The binder covers a broad patch on a DUF2284 domain-containing protein from Bacteroidales. The patch includes a helix with aromatic and aliphatic side chains, a polar stretch with acidic residues, a loop carrying a tryptophan, and another helix nearby. All structures and binding effects here are computed, and none is measured.

Target sequence: MSQNLTYTTERLTADISAKDYIERFRNVDYFVELCRKCGNYGKRYGCPPFDKEQLDIINRYQNVWIMGVKVVPNNPMLPLSAANDLMSPVTCEMNEELLEKERILGGYAFGFVGKCPYCGGATCLRIKGKPCMHPDKVRPSLEAFGFDMSKTAKELLGLEIKWSDGVHIPEYLTLVCGIFH

Starting binder: GFDFEEFKKDLEKMSLSELQTYMRMIFGNQAELDQFLNGDDEDAVSPQYGLISPEARAELRAMRAGLNDLSDDEKEERFREILKFYAYQVYN

## Step 1: K13→W

Binder K13, in the first helix, only grazes target Y30. With tryptophan here, the binder is predicted to bind much more loosely. No reliable pose emerges, so the contacts cannot say why. Perhaps the large ring cannot be accommodated at this edge. K13 stays.

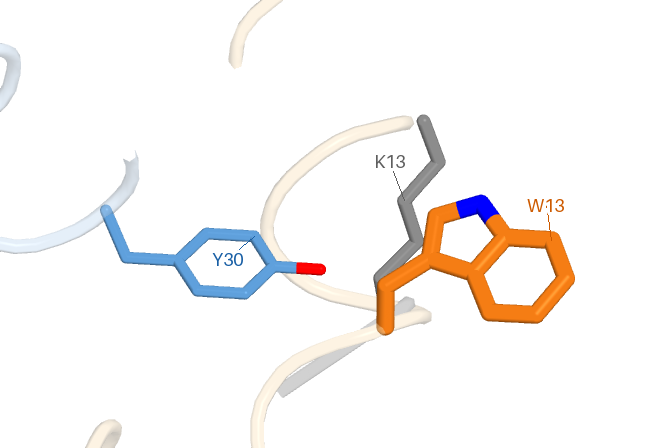
K13→W beside target Y30, with the variant laid onto the earlier pose, the old side chain gray, the new one orange and target residues blue. Only one of the repeated predictions is pictured each time, with dashes for its possible hydrogen bonds; the text counts only contacts that most of the models share.

## Step 2: D34→S and Q35→M

Both positions are in the binder's third helix. D34 hydrogen-bonds to the backbone of target S164, while Q35 bonds to target N84 and the backbone of L80 and S81. The predicted effect of the pair is a tighter hold.

S34 now bonds to the backbone of target L80, and M35 lies against N84. Binder Q20 and M23 also pick up target W163. Methionine may suit this spot because it covers surface without needing hydrogen-bond partners, but the step cannot separate the two changes. Both are carried forward.

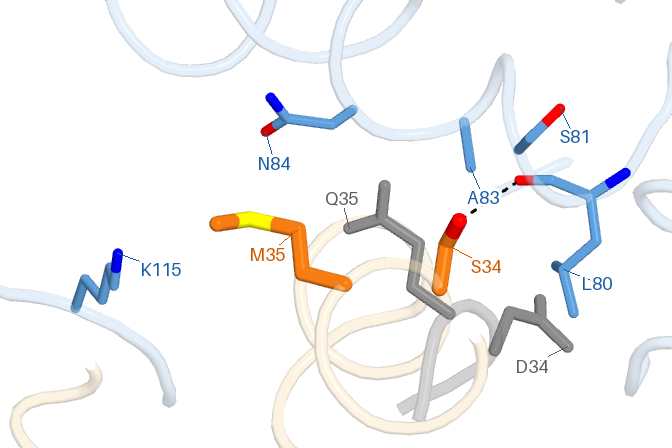
D34→S and Q35→M near target L80, S81, A83 and N84, with the old binder laid onto the new pose.

## Step 3: R64→K

Binder R64, in the fifth helix, rests against target D165. It seems from the model that the lysine variant binds less strongly than the best design so far.

K64 only brushes target S164, D165 and G166, and binder Q30 loses its bond to the backbone of target K162. Keeping the positive charge is evidently not enough, and lysine may cover this loop less well. R64 stays.

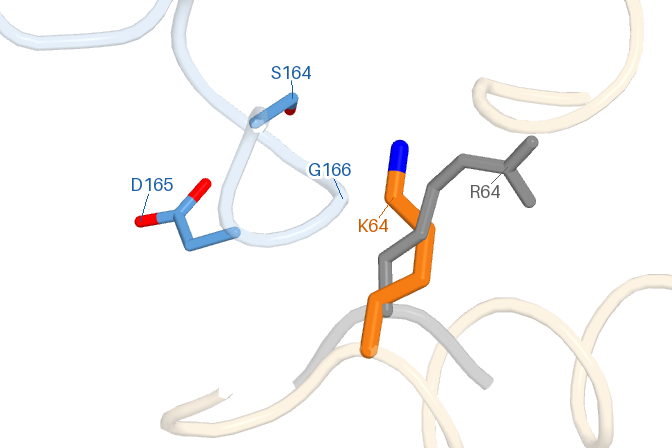
R64→K beside target S164, D165 and G166.

## Step 4: E32→R

Binder E32, in the third helix, lies against target G114 and K115 and hydrogen-bonds to the K115 backbone. Predicted binding after the change is reduced.

R32 makes only glancing contact with target N84, the pose shifts, and binder Q20, M25 and A31 each lose a contact. A carboxylate can accept a hydrogen bond from a backbone NH, which arginine cannot, and a positive charge probably sits poorly beside K115. E32 stays.

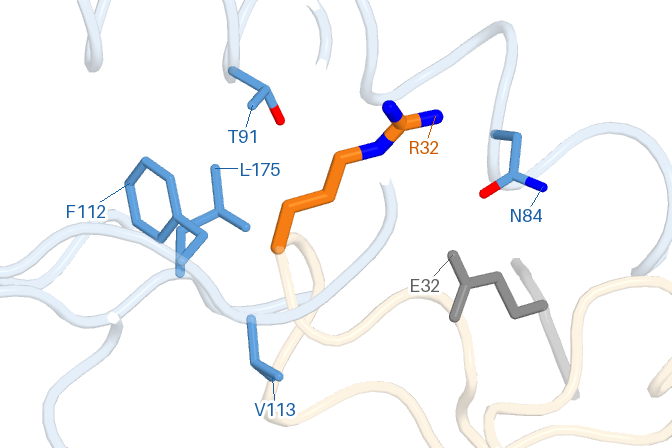
E32→R near target N84, F112 and V113, with the old binder laid onto the new pose.

## Step 5: M23→F and R24→N

In the binder's second helix, M23 touches target W163 and R24 forms a salt bridge with target E143. With both changes, the binder is predicted to bind more tightly.

F23 keeps the contact with W163, and N24 hydrogen-bonds to E143, so the salt bridge is dispensable in this combination. An aromatic ring is a plausible partner for tryptophan, though neither change is tested alone. Both join the best design so far.

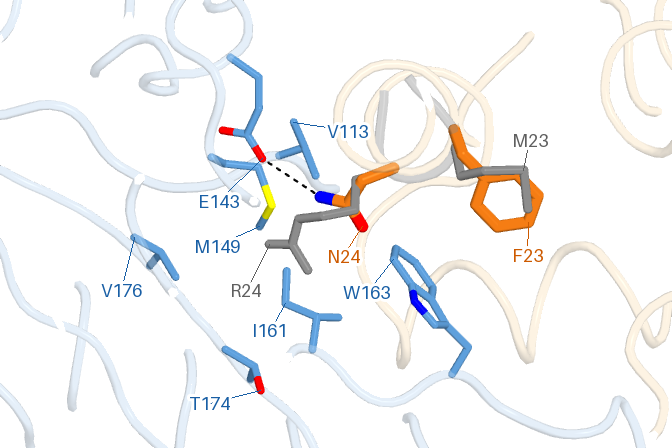
M23→F and R24→N near target E143, I161 and W163.

## Step 6: R64→M

Binder R64 now bonds to the backbone of target S164 and rests against D165. The computed effect of methionine here is a much tighter hold.

M64 contacts target W163 as well as D165. Elsewhere, binder L33 reaches W163, N29 meets target L175, and Q30 bonds to the backbone of target T174. Given the lysine result, this position probably benefits from an uncharged, flexible side chain that can settle against the tryptophan, despite the aspartate nearby. M64 is carried forward.

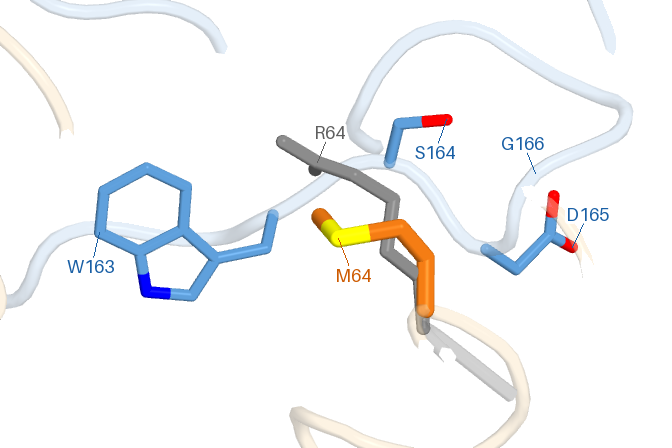
R64→M beside target W163, S164, D165 and G166.

## Step 7: P47→K and A65→Q

Binder P47, in the fourth helix, skims target G39, N40 and K43, while A65, in a loop, skims target D165. The double variant is expected to bind about as strongly as the best design so far.

K47 finds no lasting partner, and Q65 bonds to the D165 backbone. Binder Q30 trades target P170 and T174 for W163 and S164, so gains and losses may cancel. Neither change is kept.

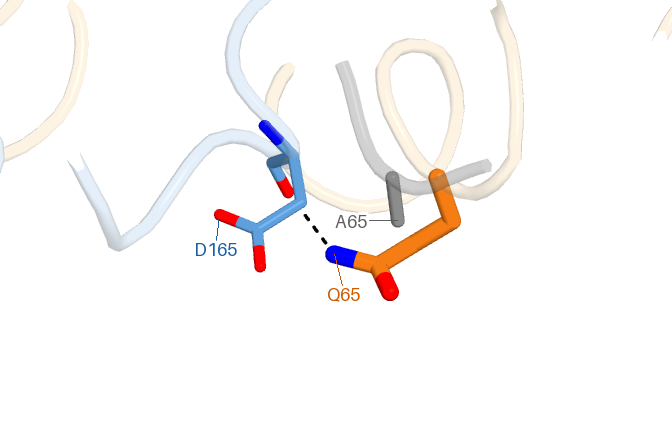
A65→Q beside target D165.

## Step 8: N38→L

Binder N38, in the third helix, sits against target L80 and S81. Predicted binding with leucine is essentially unchanged.

L38 touches the same residues, while binder L33 and M64 lose W163 and binder D43 loses its salt bridge with target K115. Extra hydrophobicity here appears to bring no net benefit. N38 stays.

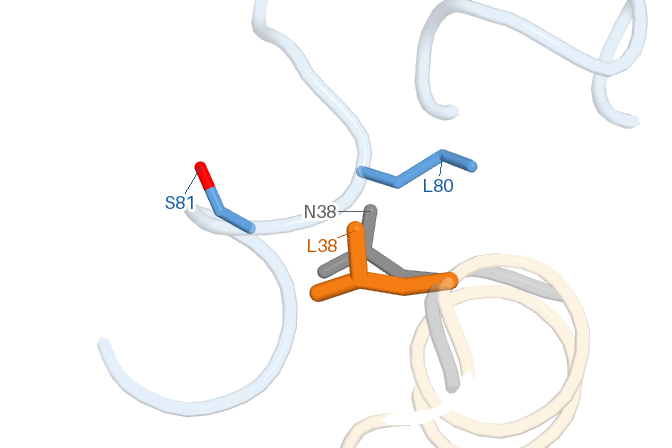
N38→L beside target L80 and S81.

## Step 9: L37→M

Binder L37, in the same helix, makes slight contact with target L80 and S164. With methionine, the binder is predicted to bind much like the best design so far.

M37 makes fuller contact with L80 and reaches target G166, but binder Q30 changes partners as in step 7 and E32 loses target G114. The local gain may be offset by these rearrangements. L37 stays.

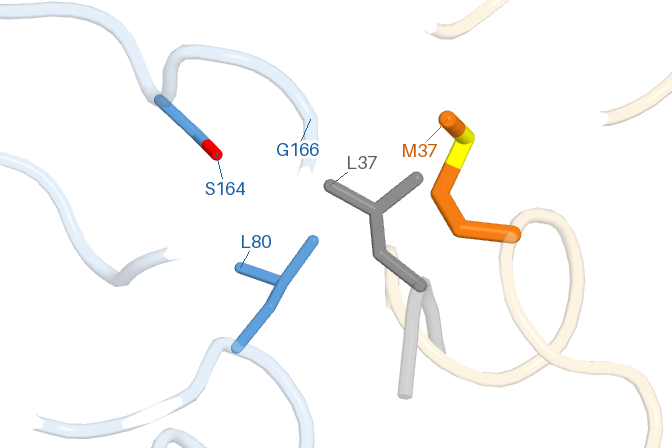
L37→M near target L80, S164 and G166.

## Step 10: M25→L and F79→Y

Binder M25, in the second helix, contacts target C35 and E143. F79, in the sixth, leans on target W163. The modelled effect of the pair is a much looser hold.

L25 keeps the same partners and Y79 even adds a hydrogen bond to W163, although binder N24 loses that tryptophan. The contacts do not readily explain so large a drop. Leucine's branching or the added hydroxyl could disturb a close fit, and both changes are dropped.

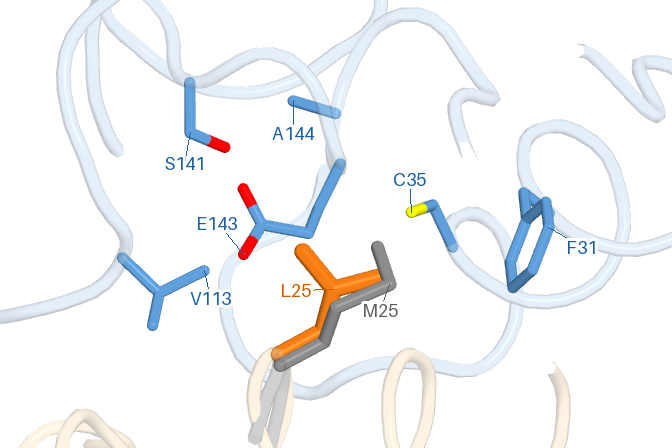
M25→L among target F31, C35, V113 and E143.

## Step 11: A65→E and F79→P

Binder A65 is at the fringe of target D165, and F79 rests on target W163. This variant appears, by prediction, to bind far less strongly than the best design so far.

E65 still only grazes D165, and P79 still touches W163. Proline lacks a backbone NH and may disrupt the sixth helix, while glutamate brings a negative charge near an aspartate. Either could be responsible, and neither is kept.

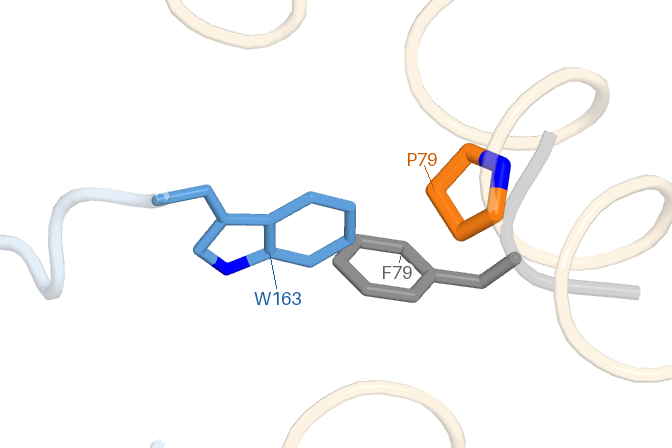
F79→P beside target W163.

## Step 12: S34→D

This restores the starting residue at binder position 34, where serine now lightly touches target L80, A83, S164, I169 and P170. Computed binding afterward is about the same.

D34 lies against target L80 and S81, and binder Q30 again shifts toward W163. Since either residue serves, M35 is the likelier source of the gain in step 2, although the rest of the binder has changed since then. S34 stays.

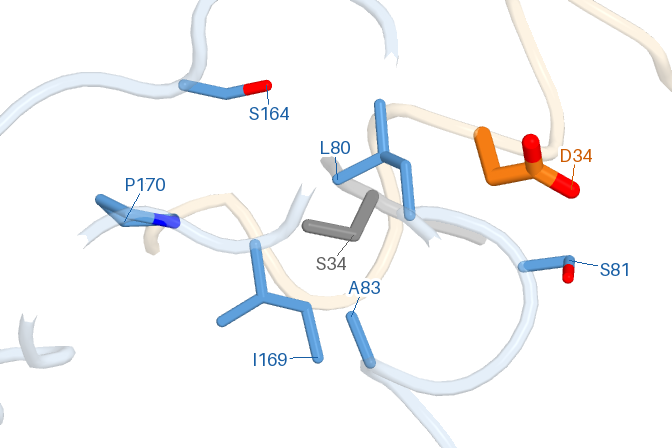
S34→D near target L80, S81, A83 and S164.

## Step 13: T21→V

Binder T21, in the second helix, contacts target F31, E143 and D148. It hydrogen-bonds to D148 and to the backbone of M149 and S150. With valine, the binder is predicted to bind far more loosely.

V21 still touches F31 and D148, but the hydrogen bonds are gone, and binder S17 and E18 lose contacts too. Valine is nearly threonine's shape with a methyl in place of the hydroxyl, so that hydroxyl very likely anchors this polar patch. T21 stays.

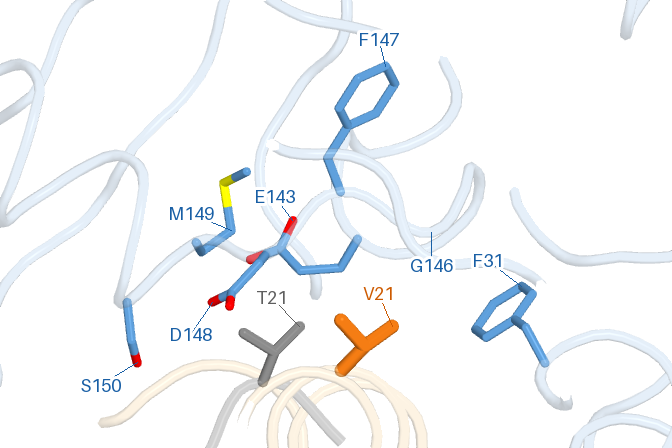
T21→V among target F31, E143, D148, M149 and S150.

## Step 14: E32→D and R61→E

Binder E32 touches target G114 and bonds to the K115 backbone, while R61, in the fifth helix, rests on target G166. The predicted effect of the pair is a much looser hold.

D32 hardly reaches G114 and K115, though E61 keeps G166. The pose shifts, and binder N29 and Q30 lose hydrogen bonds to the target backbone. Aspartate may be too short, or E61 may be repelled by nearby target D165. The two effects cannot be separated, and both changes are dropped.

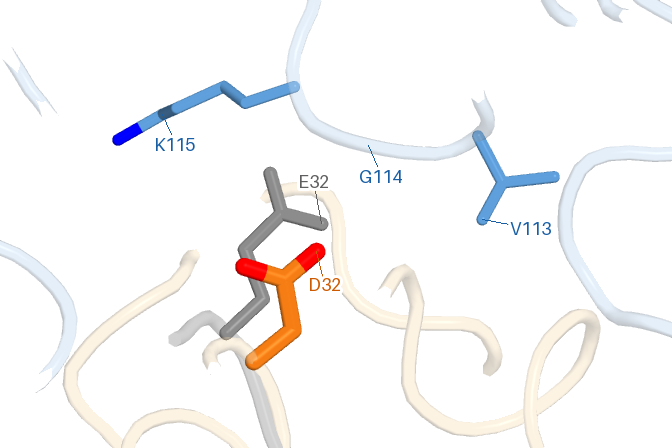
E32→D beside target V113, G114 and K115.

## Step 15: D10→S

Binder D10, in the first helix, forms a salt bridge with target K37. It seems from the model that the serine variant binds about as strongly as the best design so far.

S10 has no consistent target contact, while binder A44 gains a backbone hydrogen bond with target R44. The salt bridge probably contributes little, as is common where water competes for the charges. D10 stays.

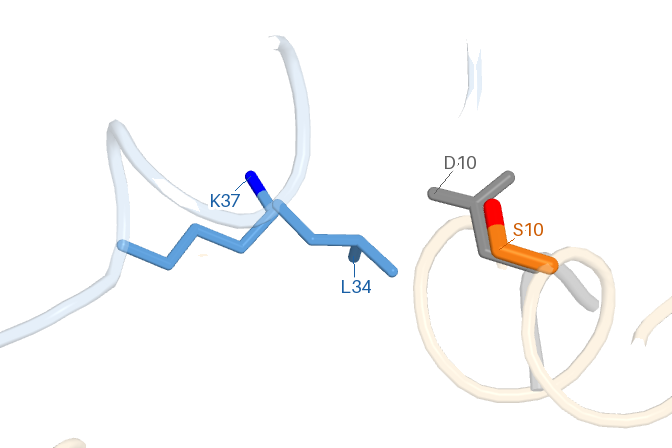
D10→S near target L34 and K37.

## The resulting design

The best design overall comes from step 6 and carries M23→F, R24→N, D34→S, Q35→M and R64→M. It is predicted to bind far better than the start, with a confidently modelled interface.

Final binder: GFDFEEFKKDLEKMSLSELQTYFNMIFGNQAELSMFLNGDDEDAVSPQYGLISPEARAELRAMMAGLNDLSDDEKEERFREILKFYAYQVYN

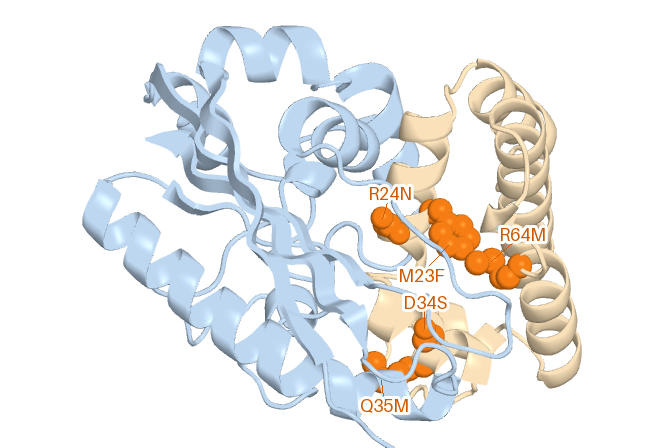
The final complex, with the target pale blue, the binder pale orange and the side chains that differ from the start as orange spheres.

## What this target wants

The predictions favor a largely nonpolar cluster around target W163, supplied by binder F23, L33, M64, L67 and F79. Methionine at 64 has the clearest support, beating arginine, which in turn beats lysine. F23 with N24, and M35 against target N84, are favored too, though they arrived in paired changes.

They also favor well-placed polar groups: the hydroxyl of binder T21 at target D148, M149 and S150, and glutamate at binder 32 reaching the target K115 backbone. Binder positions 10, 34, 37 and 38 tolerate the alternatives tried, without predicted gain.

The predictions argue against tryptophan at binder 13, valine at 21 and arginine at 32. More tentatively, they favor leaving binder M25, R61 and F79 alone, since every variant changing one of them fares far worse, though always alongside a second change.